Side-chain changes in an antibody against the toxin RelE

The starting design is an antibody Fv that sits across a helical face and a neighboring strand of the bacterial addiction module toxin RelE. The second and third heavy-chain loops, CDR-H2 and CDR-H3, make much of the contact, with all three light-chain loops alongside. All structures here, and all judgments of how a change affects binding, are computed rather than measured.

Target sequence: MTMLSASPSIKPVVWIGSTKADLRNFPEEVKDSIGFALYVAQQGGKHADAKPLRGFGSAGVLEIVEDHDGDTYRAVYTVRLAGRVYVLHAFQKKSKTGIETPKAEINLIKSRLKRAEEEHAAWLERRKGTKEHG

Starting design: VH: EVQLVQSGAEVKKPGSSVKVSCKASGGTFSRLNLSWVRQAPGQGLEWMGGILLVLDSINYAQKFQGRVTITADESTSTAYMELSSLRSEDTAVYYCARGEKIESDKPEDYGSWGQGTLVTVSS VL: NFMLTQPHSVSESPGKTVTISCTRSSGSIRDSNVYWYQQRPGSAPTTVIYRNNQRPSGVPDRFSGSIDSSSNSASLTISGLKTEDEADYYCQSFGGSLTKLVFGGGTKLTVL

Here is the predicted structure of the unmutated complex.
């Protein structure tokens, strides 16, 4: 058995709902920054600007906040589902709406987290069927 | 698994432009991360810019800002790099290279390089 | 913004071991993965190490990569040197974006 010293797994990114399309509409600097933060998460790290999202009980649901030209852009993703990074939401928050995430956005994130958990369970079942080699 | 095939060598005059193509086969073009890297004779590798297609995100090296344009055509699975206002010091081999993706779940999904395109700028 | 510094050249005899260093000037070598490329004369680069220490299929196991936080460097180690290993070697990392590549200056390996 050849032991590879580094676990090479880089977690794939899984886009829930419209998140990829939403992110693609952000300004270039914002897309670049969020894209790099997702790559860091894929490696098992945490970007310095990623913070736990309040109200989700664990440090595994994270938010990246990027300011650009007076507007604030946010991406929410989870790393608590082992082996994958699920992107749950990407949205713009206009500068005059205060600092807290609106309840509608929180509710969408909760709904999409449930969808991510369901997708993850299905993915794990497929992996059981293929992990008999070693 | 992704193969990158570039357009052929070109001879250009100073002040003109060159547009180098990079056709990808295998894999899903819209998920690629493609970088453009050049190498002048006897010199090292120099990053020029890149496009992360999954996010439609483009970056240019500051040295080339204003002279380089990177584009992609999904219908032909082809990326392009255009360098304008050519000078003799732009004589180099130009490479496209595939970098890290953010959608792949395959751990062996590492970069591959095109064969290179020699651009010669002479009067 | 950081630089990756490599020795300009190294040489060693067939059968011996060589180590090529890649030192990061600011920030941590661990902030992003390091890749190593081999380039033979007249050819495009090819990947010999990805993500710090992984070998692509077809790369002999005598090629290995490592990271050293105390010297803020990455290393490519080639054991059992063969004459076909004579090439230029480049390290590469990312400059805060997946599209922004930072290359080392390259190292010419001569096998005497």
């Amino acid at each position: 058995m050849t032991m590879l010293s580094a676990s090479p797994s880089i977690k794939p990114v899984v886009w829930i709902g419209s998140t990829k399309a939403d992110l693609r509409n952000f300004p270039e600097e914002v897309k670049d920054s969020i894209g790099f933060a997702l790559y860091v998460a894929q490696q098992g790290g945490k970007h310095a600007d990623a913070k736990p999202l309040r109200g989700f009980g664990s440090a595994g649901v994270l938010e990246i906040v990027e300011d650009h030209d007076g507007d604030t852009y946010r991406a929410v993703y989870t790393v608590r589902l082992a082996g994958r990074v699920y992107v749950l939401h990407a949205f713009q928050k206009k500068s005059k709406t205060g600092i807290e995430t609106p309840k509608a956005e929180i509710n969408l994130i909760k709904s999409r987290l449930k969808r991510a958990e369901e997708e993850h369970a299905a993915w794990l079942e497929r992996r059981k069927g293929t992990k008999e080699h070693g | 698994e992704v193969q990158l095939v570039q357009s052929g060598a070109e001879v250009k005059k100073p002040g003109s432009s060159v547009k180098v193509s990079c056709k990808a086969s295998g894999g899903t073009f819209s998920r690629l991360n493609l970088s453009w890297v050049r190498q002048a004779p006897g010199q090292g590798l120099e990053w020029m810019g890149g496009i992360l297609l999954v996010l439609d995100s483009i970056n240019y090296a500051q040295k080339f800002q204003g002279r380089v344009t990177i584009t992609a055509d999904e219908s032909t699975s082809t990326a392009y790099m255009e360098l304008s206002s050519l000078r003799s010091e732009d004589t180099a081999v130009y490479y496209c290279a595939r970098g890290e993706k953010i959608e792949s779940d395959k751990p062996e999904d590492y970069g591959s390089w095109g064969q290179g395109t020699l651009v010669t700028v002479s009067s | 913004n950081f630089m990756l510094t490599q020795p300009h050249s190294v040489s060693e005899s067939p059968g011996k071991t060589v180590t090529i260093s890649c030192t990061r000037s600011s920030g941590s070598i661990r902030d992003s993965n390091v890749y190593w490329y081999q380039q033979r004369p007249g050819s495009a680069p090819t990947t010999v190490i990805y993500r710090n220490n992984q070998r692509p299929s077809g790369v002999p196991d005598r090629f290995s990569g490592s990271i050293d936080s105390s010297s803020n460097s990455a290393s490519l180690t080639i054991s059992g040197l063969k004459t076909e290993d004579e090439a230029d070697y480049y390290c590469q990392s990312f400059g805060g974006s997946l599209t922004k590549l930072v290359f080392g200056g390259g190292t010419k390996l001569t096998v005497l």

Numbering runs sequentially along each chain. Antibody residues are marked heavy or light, and all others belong to the target. Each variant is built on the running best, initially the starting design, and compared with it.

What happens on changing heavy leucine 55 to glutamate and heavy isoleucine 102 to tryptophan? The leucine rests against target Trp15 and Leu23, the isoleucine against Trp15 and Tyr39. The variant is predicted to bind far worse and is set aside. It cannot be placed reliably, so its contacts are unknown. A charge in a greasy spot and an oversized ring are both plausible causes.

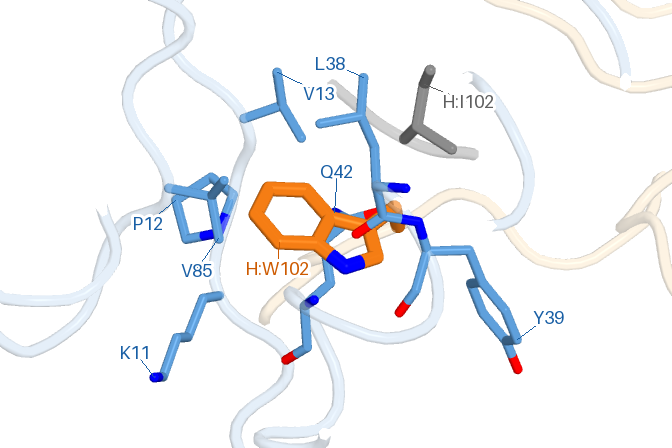
Heavy isoleucine 102 to tryptophan, laid onto the earlier design's pose near target Val13, Leu38 and Tyr39, with the old side chain gray, the new one orange and target residues blue. In every panel, a dashed line is a polar contact in that particular model; the text goes by what most predictions agree on, which may be fewer bonds.

How about heavy glutamate 100 to proline with heavy isoleucine 102 to leucine? Both original residues touch target Tyr39, and the isoleucine also hydrogen-bonds to Gln42 through its backbone. The pair is predicted to strengthen binding and becomes the running best. The proline stays against Tyr39, while the leucine adds packing and a backbone-to-backbone hydrogen bond with Val13. Different branching or a stiffer loop may seat CDR-H3 better along the strand, but neither change can be credited alone.

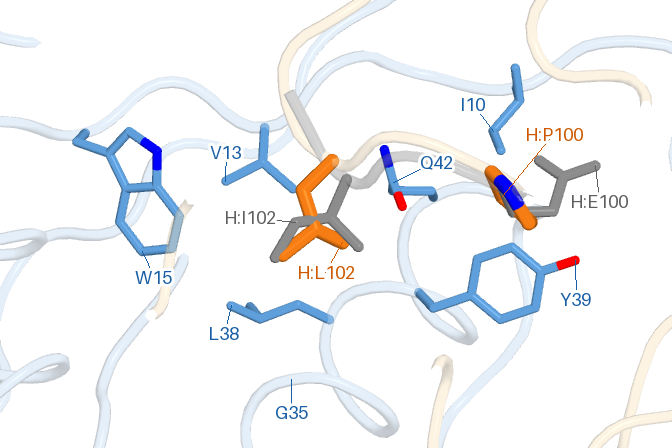
Heavy isoleucine 102 to leucine and heavy glutamate 100 to proline, with target Val13, Trp15, Tyr39 and Gln42.

What comes of heavy serine 57 to arginine and light serine 97 to tyrosine? The heavy serine only grazes target Glu28, Lys31 and Asp32, and the light serine hydrogen-bonds to Asp32. This is computed to be strongly unfavorable. The arginine forms salt bridges with both acids, but the tyrosine merely leans on Asp32, and hydrogen bonds from heavy Ile58 and heavy Asn59 disappear. Added bulk seems to disturb a polar network worth more than the new charge pairs.

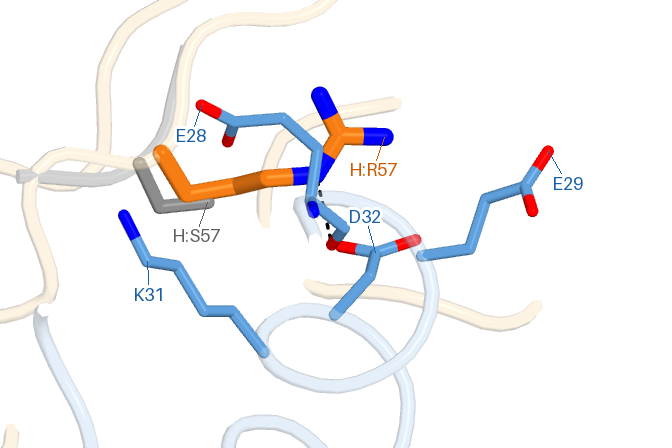
Heavy serine 57 to arginine, beside target Glu28, Lys31 and Asp32.

What does heavy leucine 55 to tryptophan do by itself? The leucine lies on target Trp15 and Leu23, its backbone bonded to Lys31. The change is predicted to weaken binding greatly. The ring keeps those partners and reaches Arg24 and Gly35, yet heavy Leu53 and heavy Asp56 lose their backbone hydrogen bonds to Arg24 and Lys31. It probably makes room by displacing its own loop.

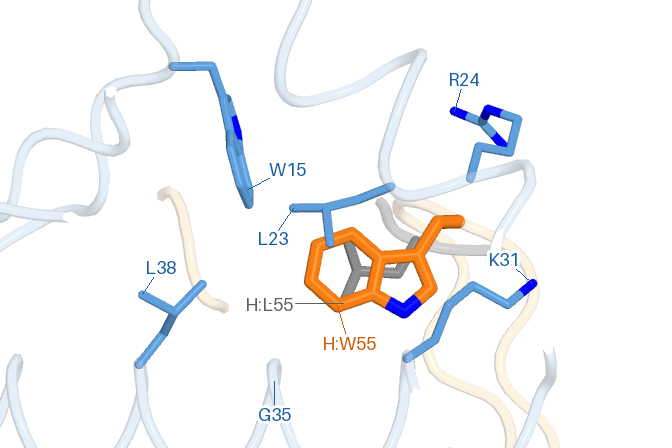
Heavy leucine 55 to tryptophan, among target Trp15, Leu23, Arg24 and Lys31.

And heavy glutamate 103 to proline? The glutamate packs against and hydrogen-bonds to target Trp15, and forms a salt bridge with Lys20. This variant is predicted to bind much worse, and no trustworthy pose emerges. Proline can make neither polar interaction and restricts the backbone, so lost chemistry, altered loop shape or both may be responsible.

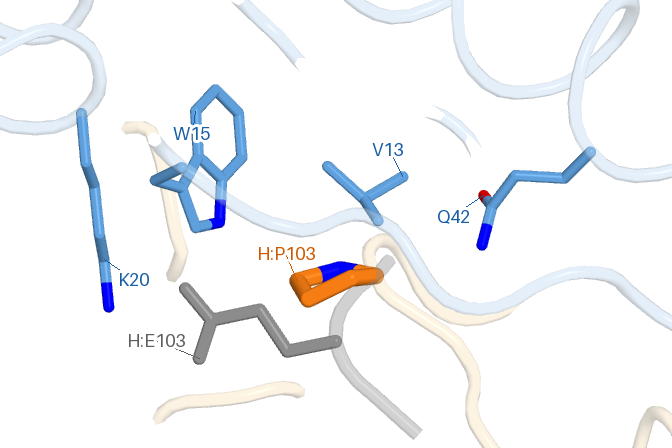
Heavy glutamate 103 to proline, near target Trp15 and Lys20.

What follows from heavy aspartate 105 to glutamate and light phenylalanine 94 to leucine? The aspartate sits on target Pro12, and the phenylalanine brushes Phe36 and Tyr39. Predicted binding is about the same, so the running best stands. The longer acid keeps Pro12 and pairs with Arg84, while the leucine settles against both rings. These gains bring no clear benefit, perhaps partly because water competes for exposed salt bridges.

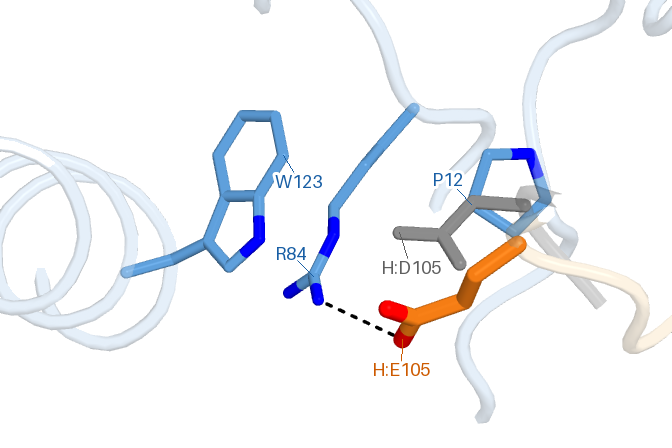
Heavy aspartate 105 to glutamate, with target Pro12, Arg84 and Trp123.

How does the design take heavy leucine 53 to tyrosine with light leucine 98 to proline? The heavy leucine's backbone bonds to target Arg24, and the light leucine touches Tyr39. The combination is computed to be unfavorable. The tyrosine preserves the backbone bond, but the proline meets Gly35 and Phe36 instead of Tyr39. Although heavy Ser57 gains contacts, light Asn33 loses its hydrogen bond to Tyr39 and light Ser97 its bond to Asp32. That points toward the proline without proving it responsible.

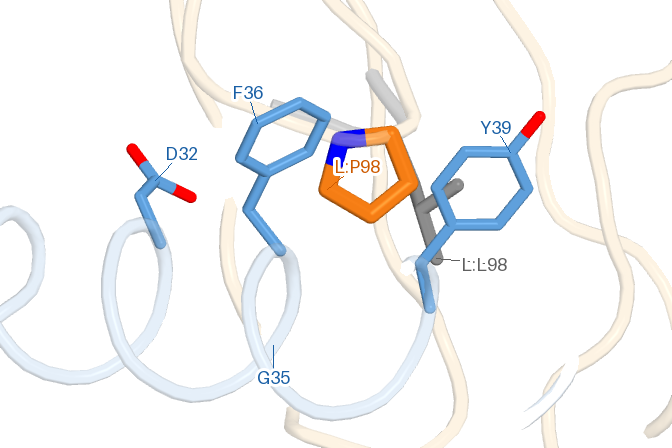
Light leucine 98 to proline, with target Asp32, Gly35, Phe36 and Tyr39.

What about light leucine 98 to isoleucine alone? Again the old side chain rests on target Tyr39. This variant is predicted to bind better and takes over as the running best. The isoleucine touches both Phe36 and Tyr39, light Ser97 packs against Asp32, and heavy Ser57 gains contact with Lys31 and a hydrogen bond to Asp32. Branching nearer the backbone apparently lets one side chain engage both aromatic rings.

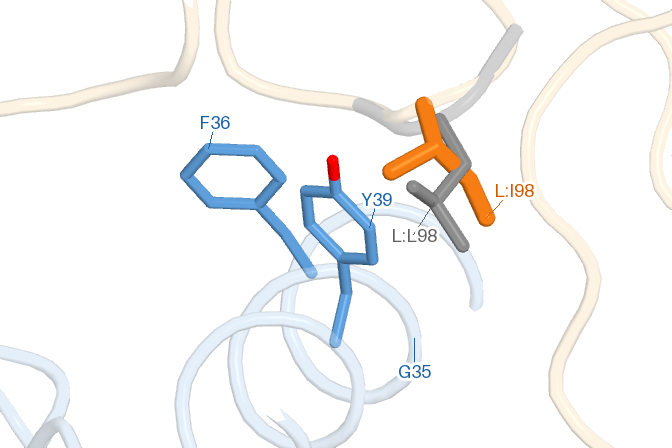
Light leucine 98 to isoleucine, beside target Gly35, Phe36 and Tyr39.

Where do light serine 57 to phenylalanine and light serine 97 to arginine lead? The first serine has no lasting contact with the target, and the second hydrogen-bonds to Asp32. Together the changes are predicted to weaken binding sharply. The phenylalanine finds no steady partner. The arginine forms a salt bridge with Glu29, but light Lys100 loses its own with Asp32, and heavy Ser57 loses hydrogen bonds to Glu28 and Asp32. As with tyrosine, a large residue at light position 97 likely disrupts its neighbors.

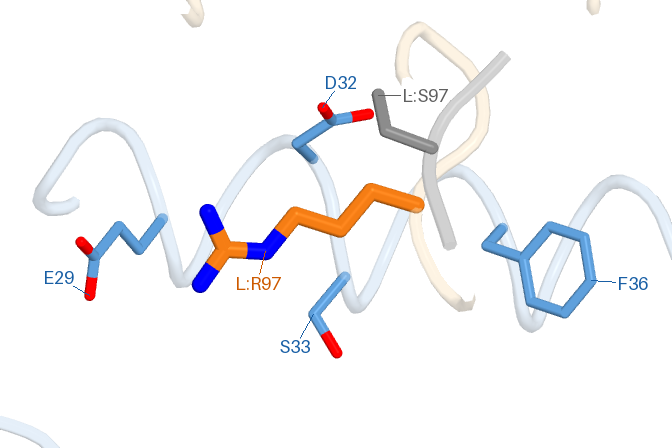
Light serine 97 to arginine, near target Glu29, Asp32 and Phe36.

What is the effect of heavy leucine 55 to aspartate and heavy serine 104 to valine? The leucine contacts target Trp15 and Leu23, while the serine skims Pro12. The result is computed to be highly unfavorable, with no dependable pose to inspect. The earlier glutamate variant fares similarly, suggesting that this hydrophobic patch tolerates an acid poorly, though neither acid is tested alone.

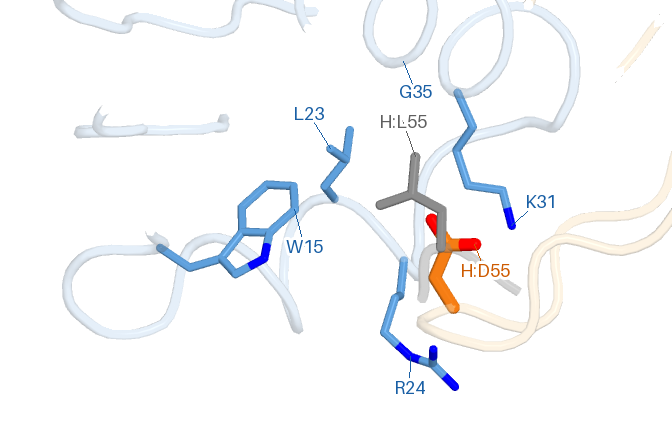
Heavy leucine 55 to aspartate, laid onto the earlier design's pose near target Trp15, Leu23 and Lys31.

How do heavy leucine 102 to glycine and light arginine 51 to tyrosine fare? The leucine nestles among target Val13, Trp15 and Tyr39, and the arginine lies against Ile10. The variant is predicted to bind far worse, and its placement is uncertain. Glycine removes a central hydrophobic side chain and loosens the loop, which could explain the loss, although the tyrosine may contribute.

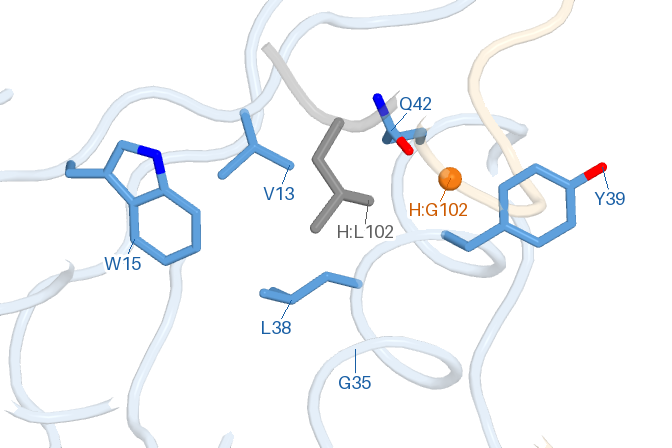
Heavy leucine 102 to glycine, laid onto the earlier design's pose among target Val13, Trp15 and Tyr39.

What if the changes are heavy leucine 102 to tryptophan and heavy serine 104 to asparagine? The leucine pairs its backbone with target Val13, and the serine hardly reaches Pro12. They are predicted to weaken binding severely. The asparagine packs against Pro12 and the ring meets Trp15, Gly35 and Leu38, but the leucine's contacts with Val13 and Tyr39 are gone. Tryptophan may be too large to let the loop lie along the strand.

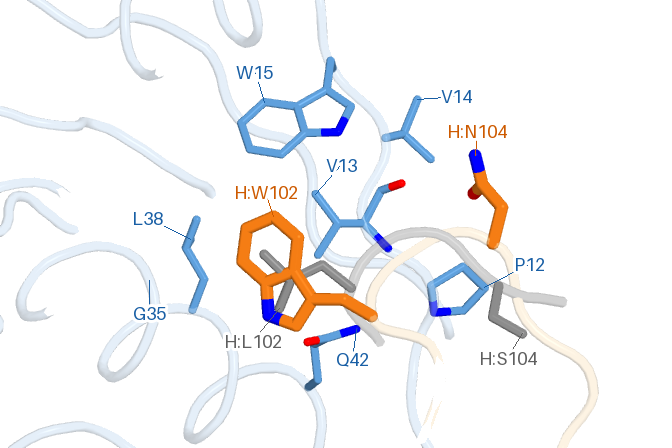
Heavy leucine 102 to tryptophan and heavy serine 104 to asparagine, with target Pro12, Val13, Trp15 and Leu38.

What do heavy serine 57 to asparagine and heavy lysine 101 to aspartate bring? The serine hydrogen-bonds to target Glu28 and Asp32 and touches Lys31, while the lysine just grazes Gln42. The pair is computed to be favorable and is carried forward. Both new residues keep their predecessors' contacts. Elsewhere, heavy Val54 gains contact with Trp15 and light Ser97 loses its hydrogen bond to Asp32. The contacts do not clearly explain the gain or show which change supplies it.

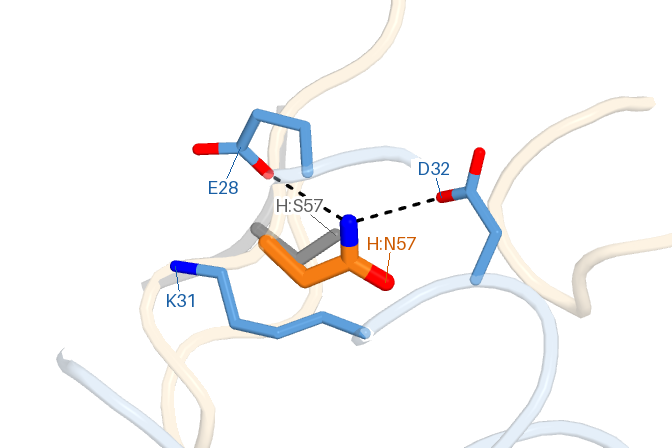
Heavy serine 57 to asparagine, beside target Glu28, Lys31 and Asp32.

And light arginine 30 to asparagine with light serine 32 to asparagine? The arginine brushes target Thr2, Met3 and Leu4, and the serine rests on Phe36. Computed binding is essentially unchanged, and the changes are not kept. Light Asn30 makes no steady contact, light Asn32 stays on Phe36, and light Tyr50 gains a hydrogen bond to Ser7. This edge of the interface appears fairly tolerant.

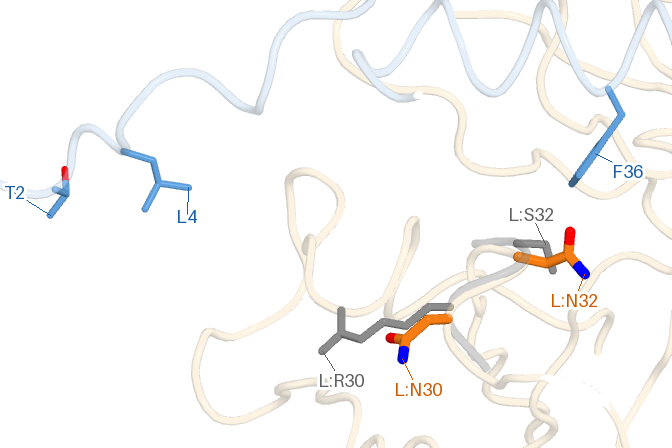
Light serine 32 to asparagine and light arginine 30 to asparagine, with target Thr2, Leu4 and Phe36.

The best design overall carries heavy Asn57, heavy Pro100, heavy Asp101, heavy Leu102 and light Ile98. It is predicted to bind far better than the start, and its interface is modelled with confidence.

Final design: VH: EVQLVQSGAEVKKPGSSVKVSCKASGGTFSRLNLSWVRQAPGQGLEWMGGILLVLDNINYAQKFQGRVTITADESTSTAYMELSSLRSEDTAVYYCARGPDLESDKPEDYGSWGQGTLVTVSS VL: NFMLTQPHSVSESPGKTVTISCTRSSGSIRDSNVYWYQQRPGSAPTTVIYRNNQRPSGVPDRFSGSIDSSSNSASLTISGLKTEDEADYYCQSFGGSITKLVFGGGTKLTVL

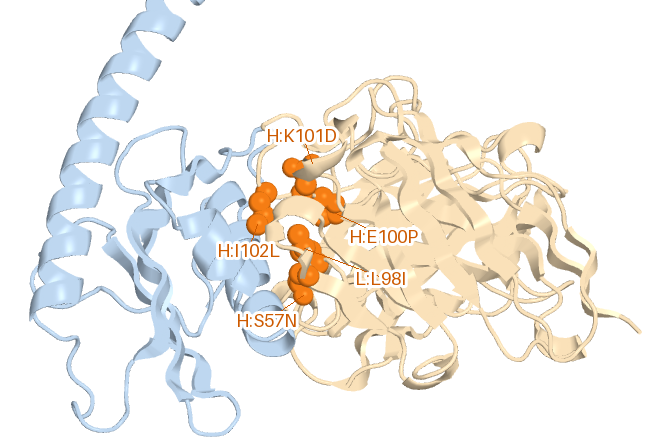
The whole final complex, with the target pale blue, the antibody pale orange and side chains that differ from the start as orange spheres.

Against this target, the predictions favor medium-sized aliphatic side chains on the hydrophobic face. Heavy Leu55 covers target Trp15 and Leu23, light Ile98 spans Phe36 and Tyr39, and heavy Leu102 fits among Val13, Trp15, Leu38 and Tyr39 while pairing with the strand's backbone. Heavy Pro100 also rests on Tyr39.

Around that core they favor heavy Glu103 facing target Lys20 and Trp15, intact CDR-H2 backbone bonds to Arg24 and Lys31, and compact polar residues near Glu28 and Asp32: heavy Asn57, heavy Asn59 and light Ser97, with light Lys100 supplying a salt bridge.

They argue directly against tryptophan at heavy 55 and proline at heavy 103. Less certainly, since the evidence comes from paired changes, they discourage acids at heavy 55, glycine or tryptophan at heavy 102, proline at light 98, and large residues at heavy 57 or light 97. In these models, a bigger side chain's extra contacts tend not to repay the hydrogen bonds it displaces.